# Side-chain requirements of a minibinder against a GNAT family acetyltransferase

An exposed strand edge poses a twofold chemical problem: a binder must satisfy its backbone hydrogen bonds while fitting the nonpolar and charged side chains around it. Here that edge belonged to an actinomycete acetyltransferase (GNAT) family protein, possibly represented by a single domain, and the binder was a 73-residue miniprotein. All structures and binding outcomes were predictions, untested by experiment.

Target sequence: MVAFTAHTVVAADVSPEWVRGVLDGSEGSEGSEGSEGSEGSDGSDGSGATDLGAPMKPAFLSALAAYTGRRIGALDQMMLAGPLPGRPSPELTGLPELTEITDSGHPRVRRAHRYRDDVRVYAADGGLVLVGRGLAGRWEMAFEVEPDRQGRGLGRSLALAARHLLPPGAGAVWAQVSPGNAASVRTLLAAGYRPVGAEVLLVAR

Starting binder sequence: MFIARLPIYLPELNEAKSDEEREEIKEKMKEELSEFFNEAYGPLGYEVKVEAKLWRRKNGEIVAIVDIYLIKN

Here is the predicted structure of the unmutated complex.
Amino acid sequence: MVAFTAHTVVAADVSPEWVRGVLDGSEGSEGSEGSEGSEGSDGSDGSGATDLGAPMKPAFLSALAAYTGRRIGALDQMMLAGPLPGRPSPELTGLPELTEITDSGHPRVRRAHRYRDDVRVYAADGGLVLVGRGLAGRWEMAFEVEPDRQGRGLGRSLALAARHLLPPGAGAVWAQVSPGNAASVRTLLAAGYRPVGAEVLLVAR
Amino acid sequence: MFIARLPIYLPELNEAKSDEEREEIKEKMKEELSEFFNEAYGPLGYEVKVEAKLWRRKNGEIVAIVDIYLIKN
Repeated sequence: MVAFTAHTVVAADVSPEWVRGVLDGSEGSEGSEGSEGSEGSDGSDGSGATDLGAPMKPAFLSALAAYTGRRIGALDQMMLAGPLPGRPSPELTGLPELTEITDSGHPRVRRAHRYRDDVRVYAADGGLVLVGRGLAGRWEMAFEVEPDRQGRGLGRSLALAARHLLPPGAGAVWAQVSPGNAASVRTLLAAGYRPVGAEVLLVAR
Repeated sequence: MFIARLPIYLPELNEAKSDEEREEIKEKMKEELSEFFNEAYGPLGYEVKVEAKLWRRKNGEIVAIVDIYLIKN
């Protein structure tokens, strides 16, 4: 495990109207960002991020499953960011010009297509970033950094590049993060993504 | 404040014979989840709004997409 200085996660305060617009594919204009917390957040402003964690707690999920008669399938933290203008470039992302991987047989391309449409995968030295249309047609991103290249800002640059790779008219790009993946959360926060809630798959028993 | 999205696979949506029946199933589910979330969050001072829509996957399967919002009183 690569050790990083711990950072207090502070969610941006976003309006319900902006989130609803992004979830529905329409774009609401929202320029505000929530305040940053400091160490010792036990007595500090409990931003929307702390409330956003409630659906991921085991007791809550158990109650939801029992109430609905459903099984909890998948659980992810949802993070999103607005699109950024311009193509990815060294000035905008800190990366050399990205190279699209078009080989349909490439393992990363095949995996990205499993649950997504309109997938584009881009290579950088030591990592990958992709965008594609996932659940309900929303634009999603994913990134990977080779283990020996982690902790050096490549992940931030890839996540930032995804914001420049969206087609015109896209309202946001979404990232789904496993609850225990603090490194990816920190990376996405540094690239301007903000936690907005949980995604909890409910399936028949 | 948005807090959760619940993609729900409901076999009865795929068995329904009309869009009216599908809408009825969706609305009943929306009411059920609204009751659950309002019981959970009401004591904490929140009102819960539930929104739902249907999404047809490329394989023809219909998924209910439910979004949960908290409103501070």

The binder's first strand initially paired with target Ala198, Val200 and Leu202, while its second helix lay against target Phe60 and Tyr67. Each trial mutated the best design so far, termed the template, and was compared with it.

## Trial 1

The mutation was p.Ile3Tyr, and predicted affinity worsened greatly. In the binder's first strand, Ile3 had rested on target Pro55 and hydrogen-bonded through its backbone to target Ala198. The variant could not be placed reliably, so crowding by the larger ring was only a possible explanation.

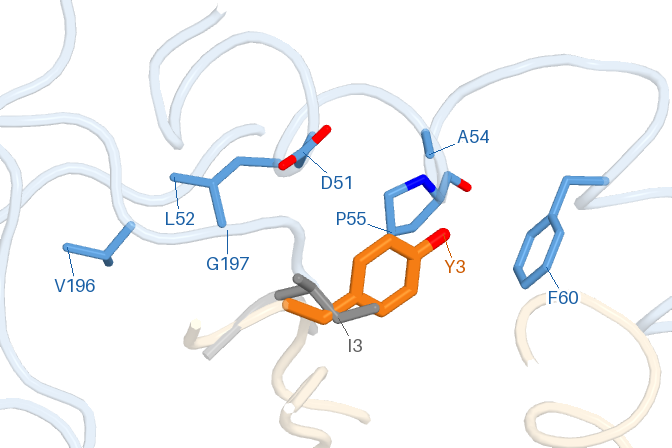
The p.Ile3Tyr variant is overlaid on the template pose, with the old side chain gray, the new one orange, and target residues including Leu52, Pro55 and Phe60 blue. The close-ups each come from a single predicted structure, whose polar contacts are dashed; the description keeps to bonds found in a majority of the models.

## Trial 2

The binder received p.Phe2Ile and p.Phe36Met, and severe impairment of modelled binding followed. First-strand Phe2 had contacted target Val19, Leu23, Met78, Val196 and Gly197; second-helix Phe36 had covered target Phe60, Ala63, Leu64 and Tyr67. No dependable complex emerged. Either nonpolar patch may have needed a broad aromatic ring.

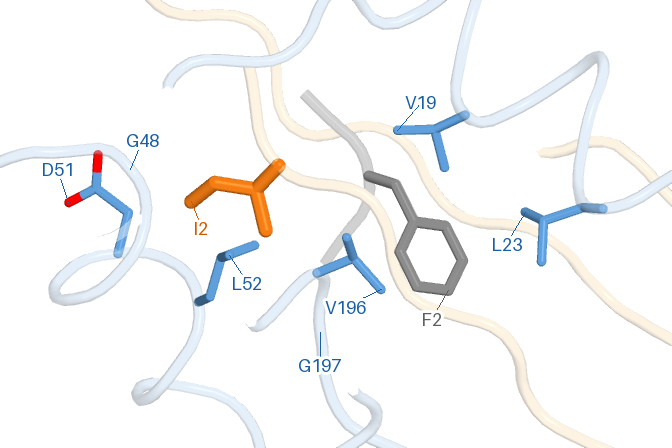
The p.Phe2Ile mutation is overlaid on the template pose near target Val19, Leu23 and Val196.

## Trial 3

Relative to the template, p.Ile8Gly was predicted to reduce affinity sharply. Binder Ile8 had lain against target Leu202, and the variant had no trustworthy pose. Glycine removed the side chain and probably made the pairing strand too flexible.

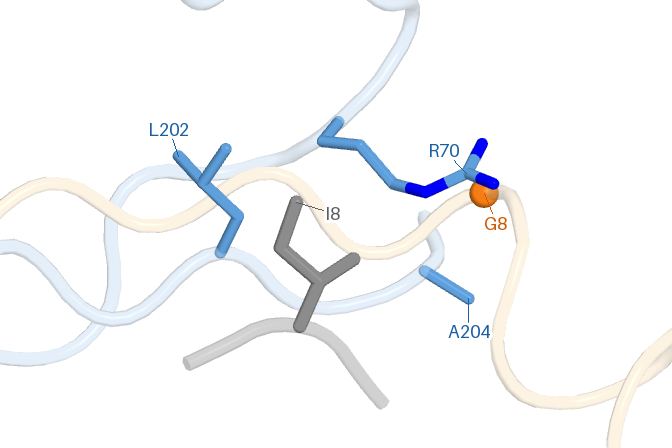
The p.Ile8Gly mutation is superimposed on the template pose beside target Arg70, Leu202 and Ala204.

## Trial 4

With p.Ile8Thr and p.Asp67Glu, computed affinity worsened greatly. Binder Ile8 had covered target Leu202, whereas third-strand Asp67 had only grazed target Leu23. Threonine kept the branching but added a hydroxyl, perhaps unsuited to a leucine neighbor. The variant's placement was uncertain, and neither mutation could be blamed alone.

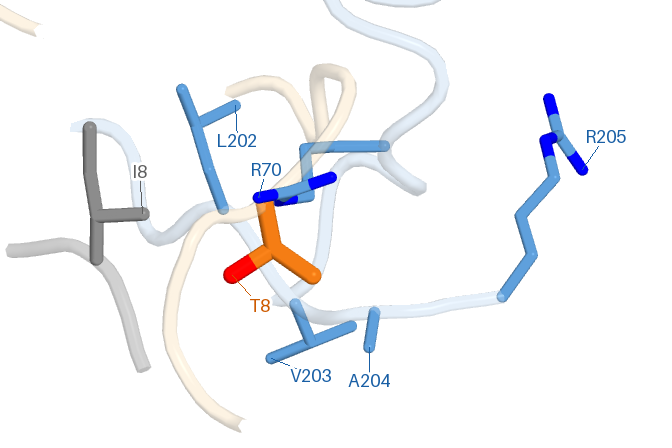
The p.Ile8Thr mutation is overlaid on the template pose near target Arg70, Leu202 and Val203.

## Trial 5

Introducing p.Phe36Ile and p.Lys58Arg strongly impaired predicted binding. Binder Phe36 had met the target helix bearing Phe60 and Tyr67, and binder loop residue Lys58 had formed a salt bridge with target Asp117. Because arginine retained the charge, ring loss seemed the likelier cause, although no reliable structure supported that inference.

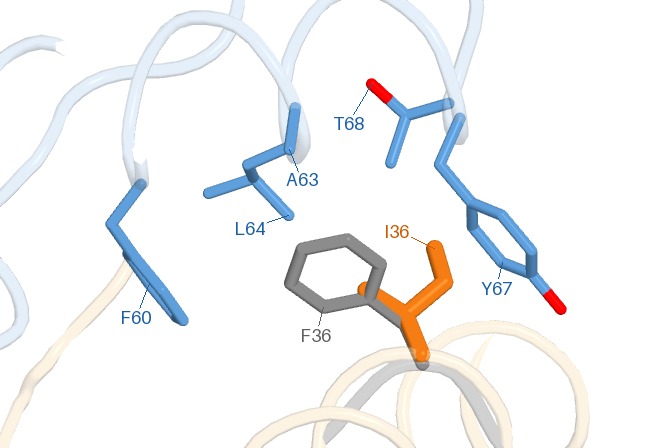
The p.Phe36Ile mutation is superimposed on the template pose against target Phe60, Ala63, Leu64 and Tyr67.

## Trial 6

Compared with the template, p.Pro7Ile was predicted to enhance affinity greatly. Both residues contacted target Leu135, Glu199 and Leu201 and paired with the backbone of target Leu202, but isoleucine added a backbone hydrogen bond to target Val200. Proline lacks an amide hydrogen, so supplying one probably completed the strand pairing. The pose shifted, and binder Lys58 reached target His113 and Tyr115. This variant became the template.

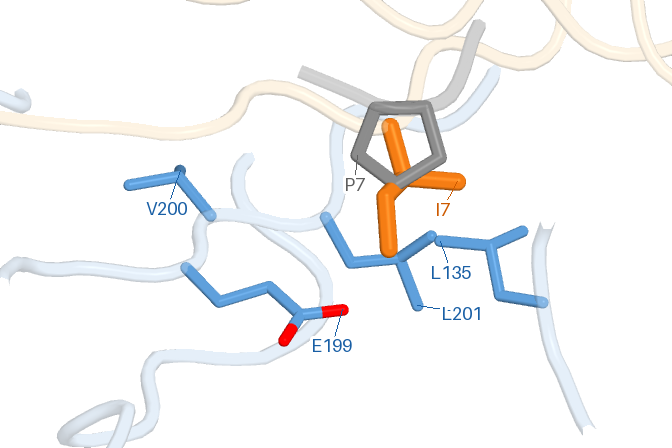
The p.Pro7Ile mutation is shown with target Leu135, Glu199, Val200 and Leu201.

## Trial 7

The mutations were p.Ile3Asn and p.Leu10Ile, and expected affinity fell steeply. In the template, binder Ile3 touched target Asp51 and paired with target Ala198, while binder loop residue Leu10 skimmed target Arg70. No credible pose resulted. Asparagine's low strand propensity may have contributed, but its effect was not isolated.

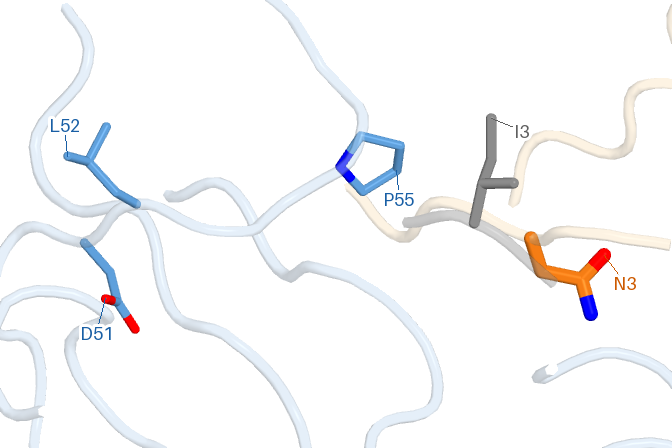
The p.Ile3Asn mutation is shown with target Asp51, Leu52 and Pro55.

## Trial 8

The binder received p.Lys26Glu and p.Val63Tyr, and modelled binding suffered greatly. Second-helix position 26 made no persistent target contact in either form. Third-strand Val63 had brushed target Leu135, whereas the tyrosine met target Val14 in a different binding arrangement. Its bulk may have disfavored the earlier orientation, though the charge reversal could also have mattered.

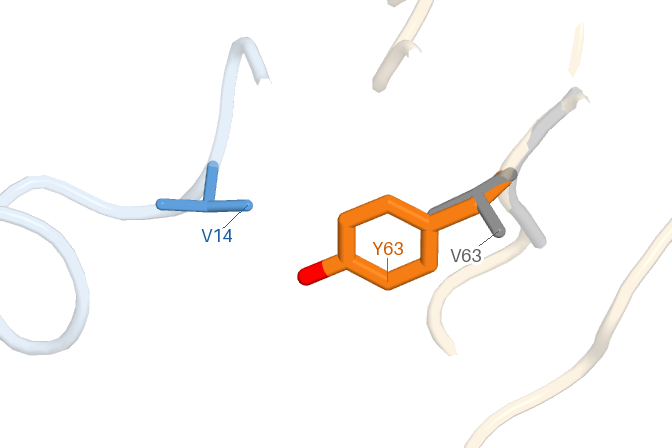
The p.Val63Tyr mutation is shown beside target Val14, with the old binder overlaid on the new pose.

## Trial 9

Against the template, p.Trp55Tyr with p.Lys58Glu was predicted to reduce affinity sharply. In the binder's second strand, Tyr55 kept target Leu135 and Ala136 but lost Gly137 as the pose shifted. Binder Lys58 had bonded to the backbone of target His113 and Arg116 and formed a salt bridge with target Asp117. Glutamate forfeited these bonds and set like charges together, a plausible additional penalty.

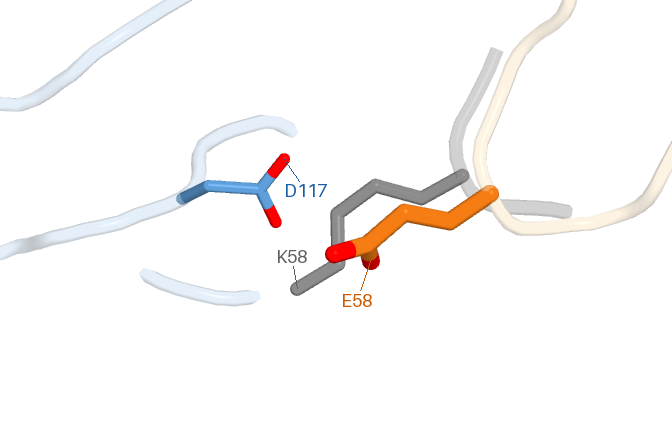
The p.Lys58Glu mutation is shown beside target Asp117, with the old binder overlaid on the new pose.

## Trial 10

With p.Trp55Val alone, predicted affinity worsened greatly. Valine still touched target Leu135 and Ala136 but no longer reached Gly137. The binder shifted, bringing its Val63 onto target Leu135 and drawing its Arg5 off target Met78. The broad indole therefore appeared important for seating the binder on this loop.

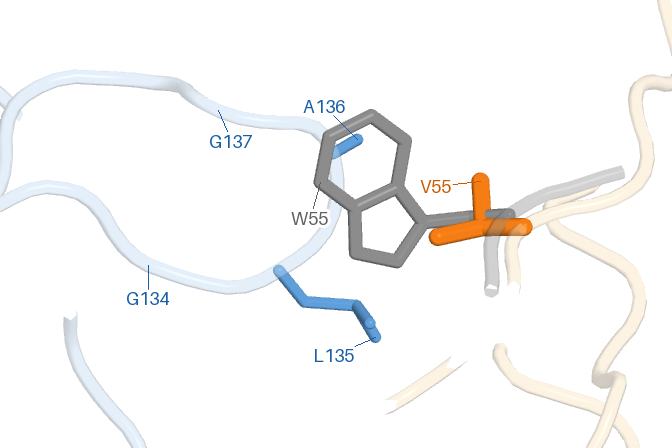
The p.Trp55Val mutation is shown with target Gly134, Leu135, Ala136 and Gly137.

## Trial 11

Introducing p.Arg5Lys severely impaired computed binding. First-strand Arg5 had formed a salt bridge with target Asp13. Lysine lost it, although it kept the backbone pairing and gained contact with target Leu135 and Glu199. Both residues lay near the like-charged target Arg138, which was perhaps harder to tolerate without a compensating salt bridge.

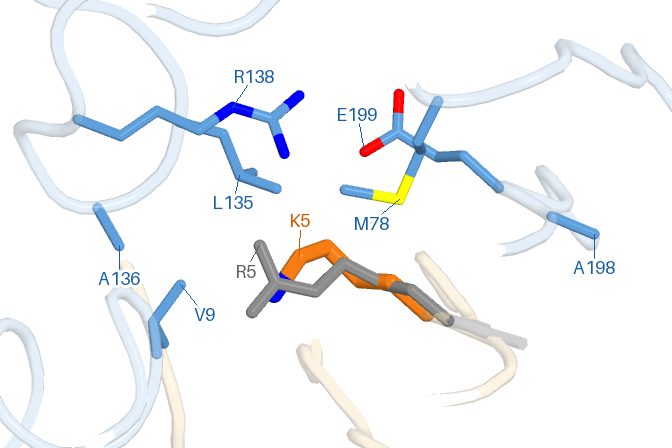
The p.Arg5Lys mutation is shown with target Met78, Leu135, Arg138 and Glu199.

## Trial 12

Relative to the template, p.Ile3Phe with p.Arg5Asp was predicted to reduce affinity greatly. Binder Ile3 had touched target Asp51, and binder Arg5 had engaged target Asp13 and Met78. The variant could not be positioned with confidence. Ring bulk, as suspected in trial 1, or aspartate's short, acidic side chain could have been responsible.

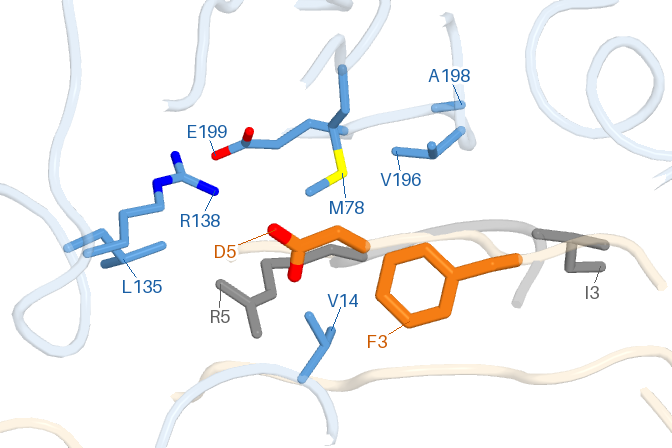
The p.Arg5Asp and p.Ile3Phe mutations are overlaid on the template pose near target Met78, Arg138, Ala198 and Glu199.

## Trial 13

The mutations were p.Tyr41Pro and p.Trp55Tyr, and expected affinity dropped steeply. Binder Tyr41 had leaned on target Phe60, and binder Trp55 had spanned target Leu135 to Gly137. No reliable complex was obtained. Proline may have distorted the second helix, while the smaller ring at position 55 may have covered less of the target loop.

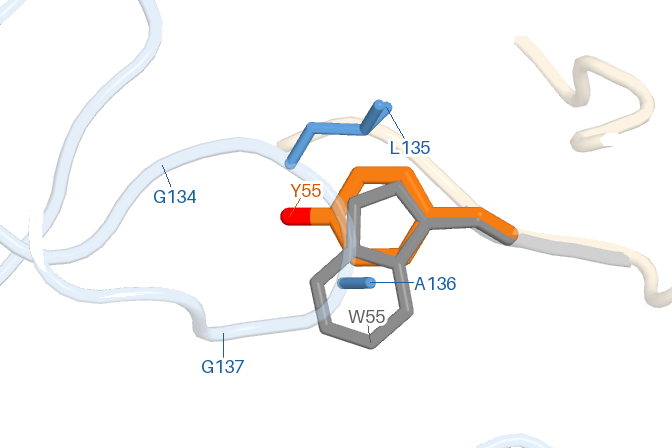
The p.Trp55Tyr mutation is superimposed on the template pose beside target Leu135, Ala136 and Gly137.

## Trial 14

The binder received p.Leu10Tyr and p.Lys53Arg, and a large loss of modelled binding followed. Tyrosine made fuller contact with target Arg70 than leucine had. However, second-strand Lys53 had hydrogen-bonded to the backbone of target Ala11 and Ala12, whereas arginine merely grazed target Asp13 and Ala136 in a shifted pose. Those lost bonds may have outweighed the added packing.

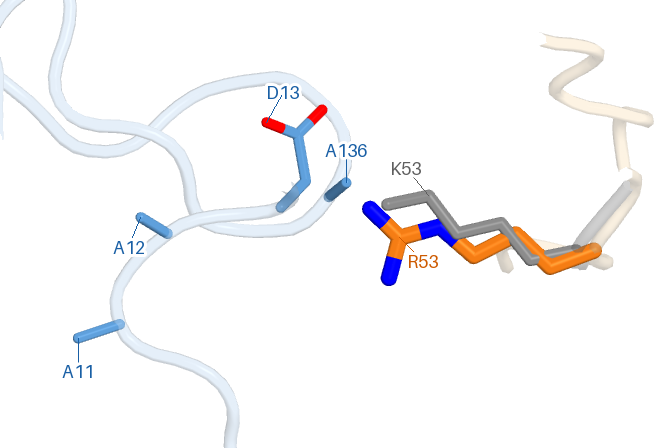
The p.Lys53Arg mutation is shown with target Ala11, Ala12, Asp13 and Ala136.

## Trial 15

Compared with the template, p.Tyr9Glu was predicted to enhance affinity. First-strand Tyr9 had rested on target Leu201 and Val203. Glutamate kept the pairing with target Leu202 and added hydrogen bonds to target Arg70, through its own backbone, and to the backbone of target Ala204. The pose shifted, bringing binder Ile8 against target Arg70 but breaking the bond between binder Glu35 and target Tyr67. Better polar anchoring of the strand's end plausibly explained the gain, and the mutation was carried forward.

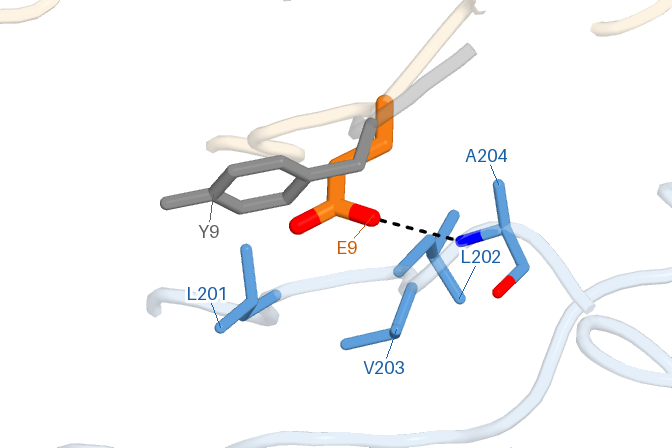
The p.Tyr9Glu mutation is shown with target Leu201, Leu202, Val203 and Ala204.

## Trial 16

With p.Lys53Arg and p.Ile65Trp, computed affinity worsened greatly. Binder Lys53 had formed a salt bridge with target Asp13 and bonded to its backbone; arginine kept the bridge, lost the backbone bond and touched target Val9. In the third strand, tryptophan extended isoleucine's contact with target Leu135 to Ala136 and Arg138. The pose shifted, but the contacts did not clearly explain so large a loss.

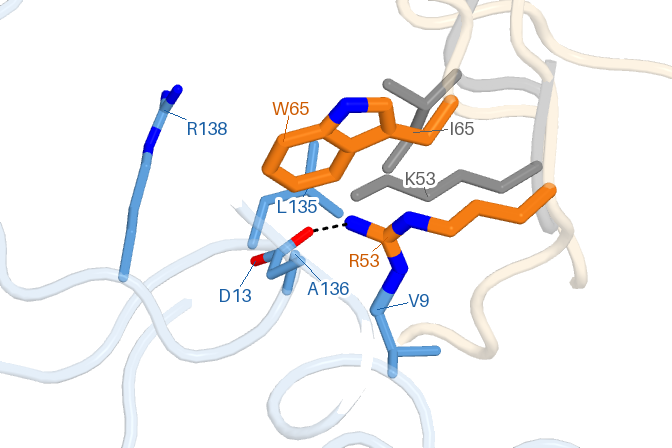
The p.Lys53Arg and p.Ile65Trp mutations are shown with target Val9, Asp13, Leu135, Ala136 and Arg138.

## Trial 17

Introducing p.Leu10Asp and p.Lys49Asp enhanced predicted binding. Binder Asp10 replaced leucine's glancing contact with a salt bridge to target Arg70. Second-strand Asp49 formed another with target Arg20, where lysine had had no lasting partner. Binder Glu9 gave up its hydrogen bond to target Arg70. Charge complementarity probably drove the gain, although neither mutation was tested alone. Both were retained.

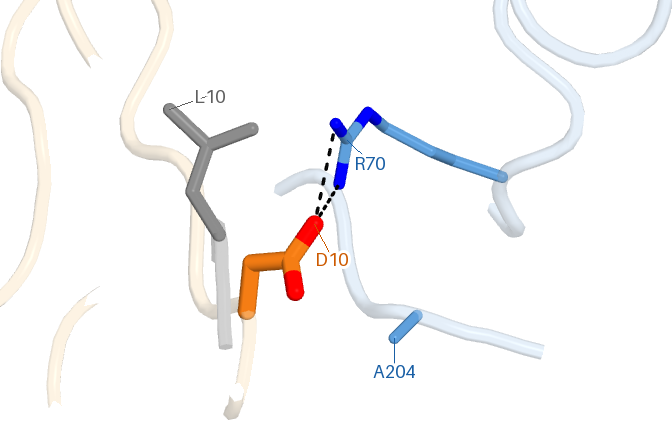
The p.Leu10Asp mutation is shown with target Arg70 and Ala204.

## The best design and the target's preferences

The best design combined p.Pro7Ile, p.Tyr9Glu, p.Leu10Asp and p.Lys49Asp. It ranked far above the starting binder in predicted binding, and its interface was modelled with confidence.

Final binder sequence: MFIARLIIEDPELNEAKSDEEREEIKEKMKEELSEFFNEAYGPLGYEVDVEAKLWRRKNGEIVAIVDIYLIKN

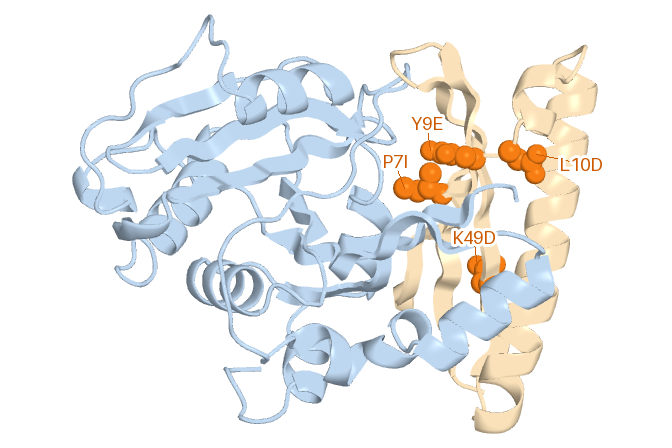
The whole final complex is shown with the target pale blue, the binder pale orange, and side chains differing from the start as orange spheres.

The predictions favored a first strand paired along target Ala198 to Ala204, with a backbone hydrogen-bond donor at binder position 7 and isoleucine at positions 3, 7 and 8. They also favored binder Trp55 over the target's Leu135 loop and, on evidence from paired mutations only, binder Phe2 near target Val19 and binder Phe36 and Tyr41 on target Phe60.

Around this core, the preferred binder carried Glu9 at the strand's end, Asp10 and Asp49 facing target arginines, and Arg5, Lys53 and Lys58 facing target aspartates. The predictions disfavored proline or glycine within the pairing strand, an aromatic ring at binder position 3, lysine at 5 and smaller side chains at 55. Arginine at binder position 53, glutamate at 58 and bulky rings at 63 or 65 also appeared worth avoiding, although each was tested only alongside another mutation.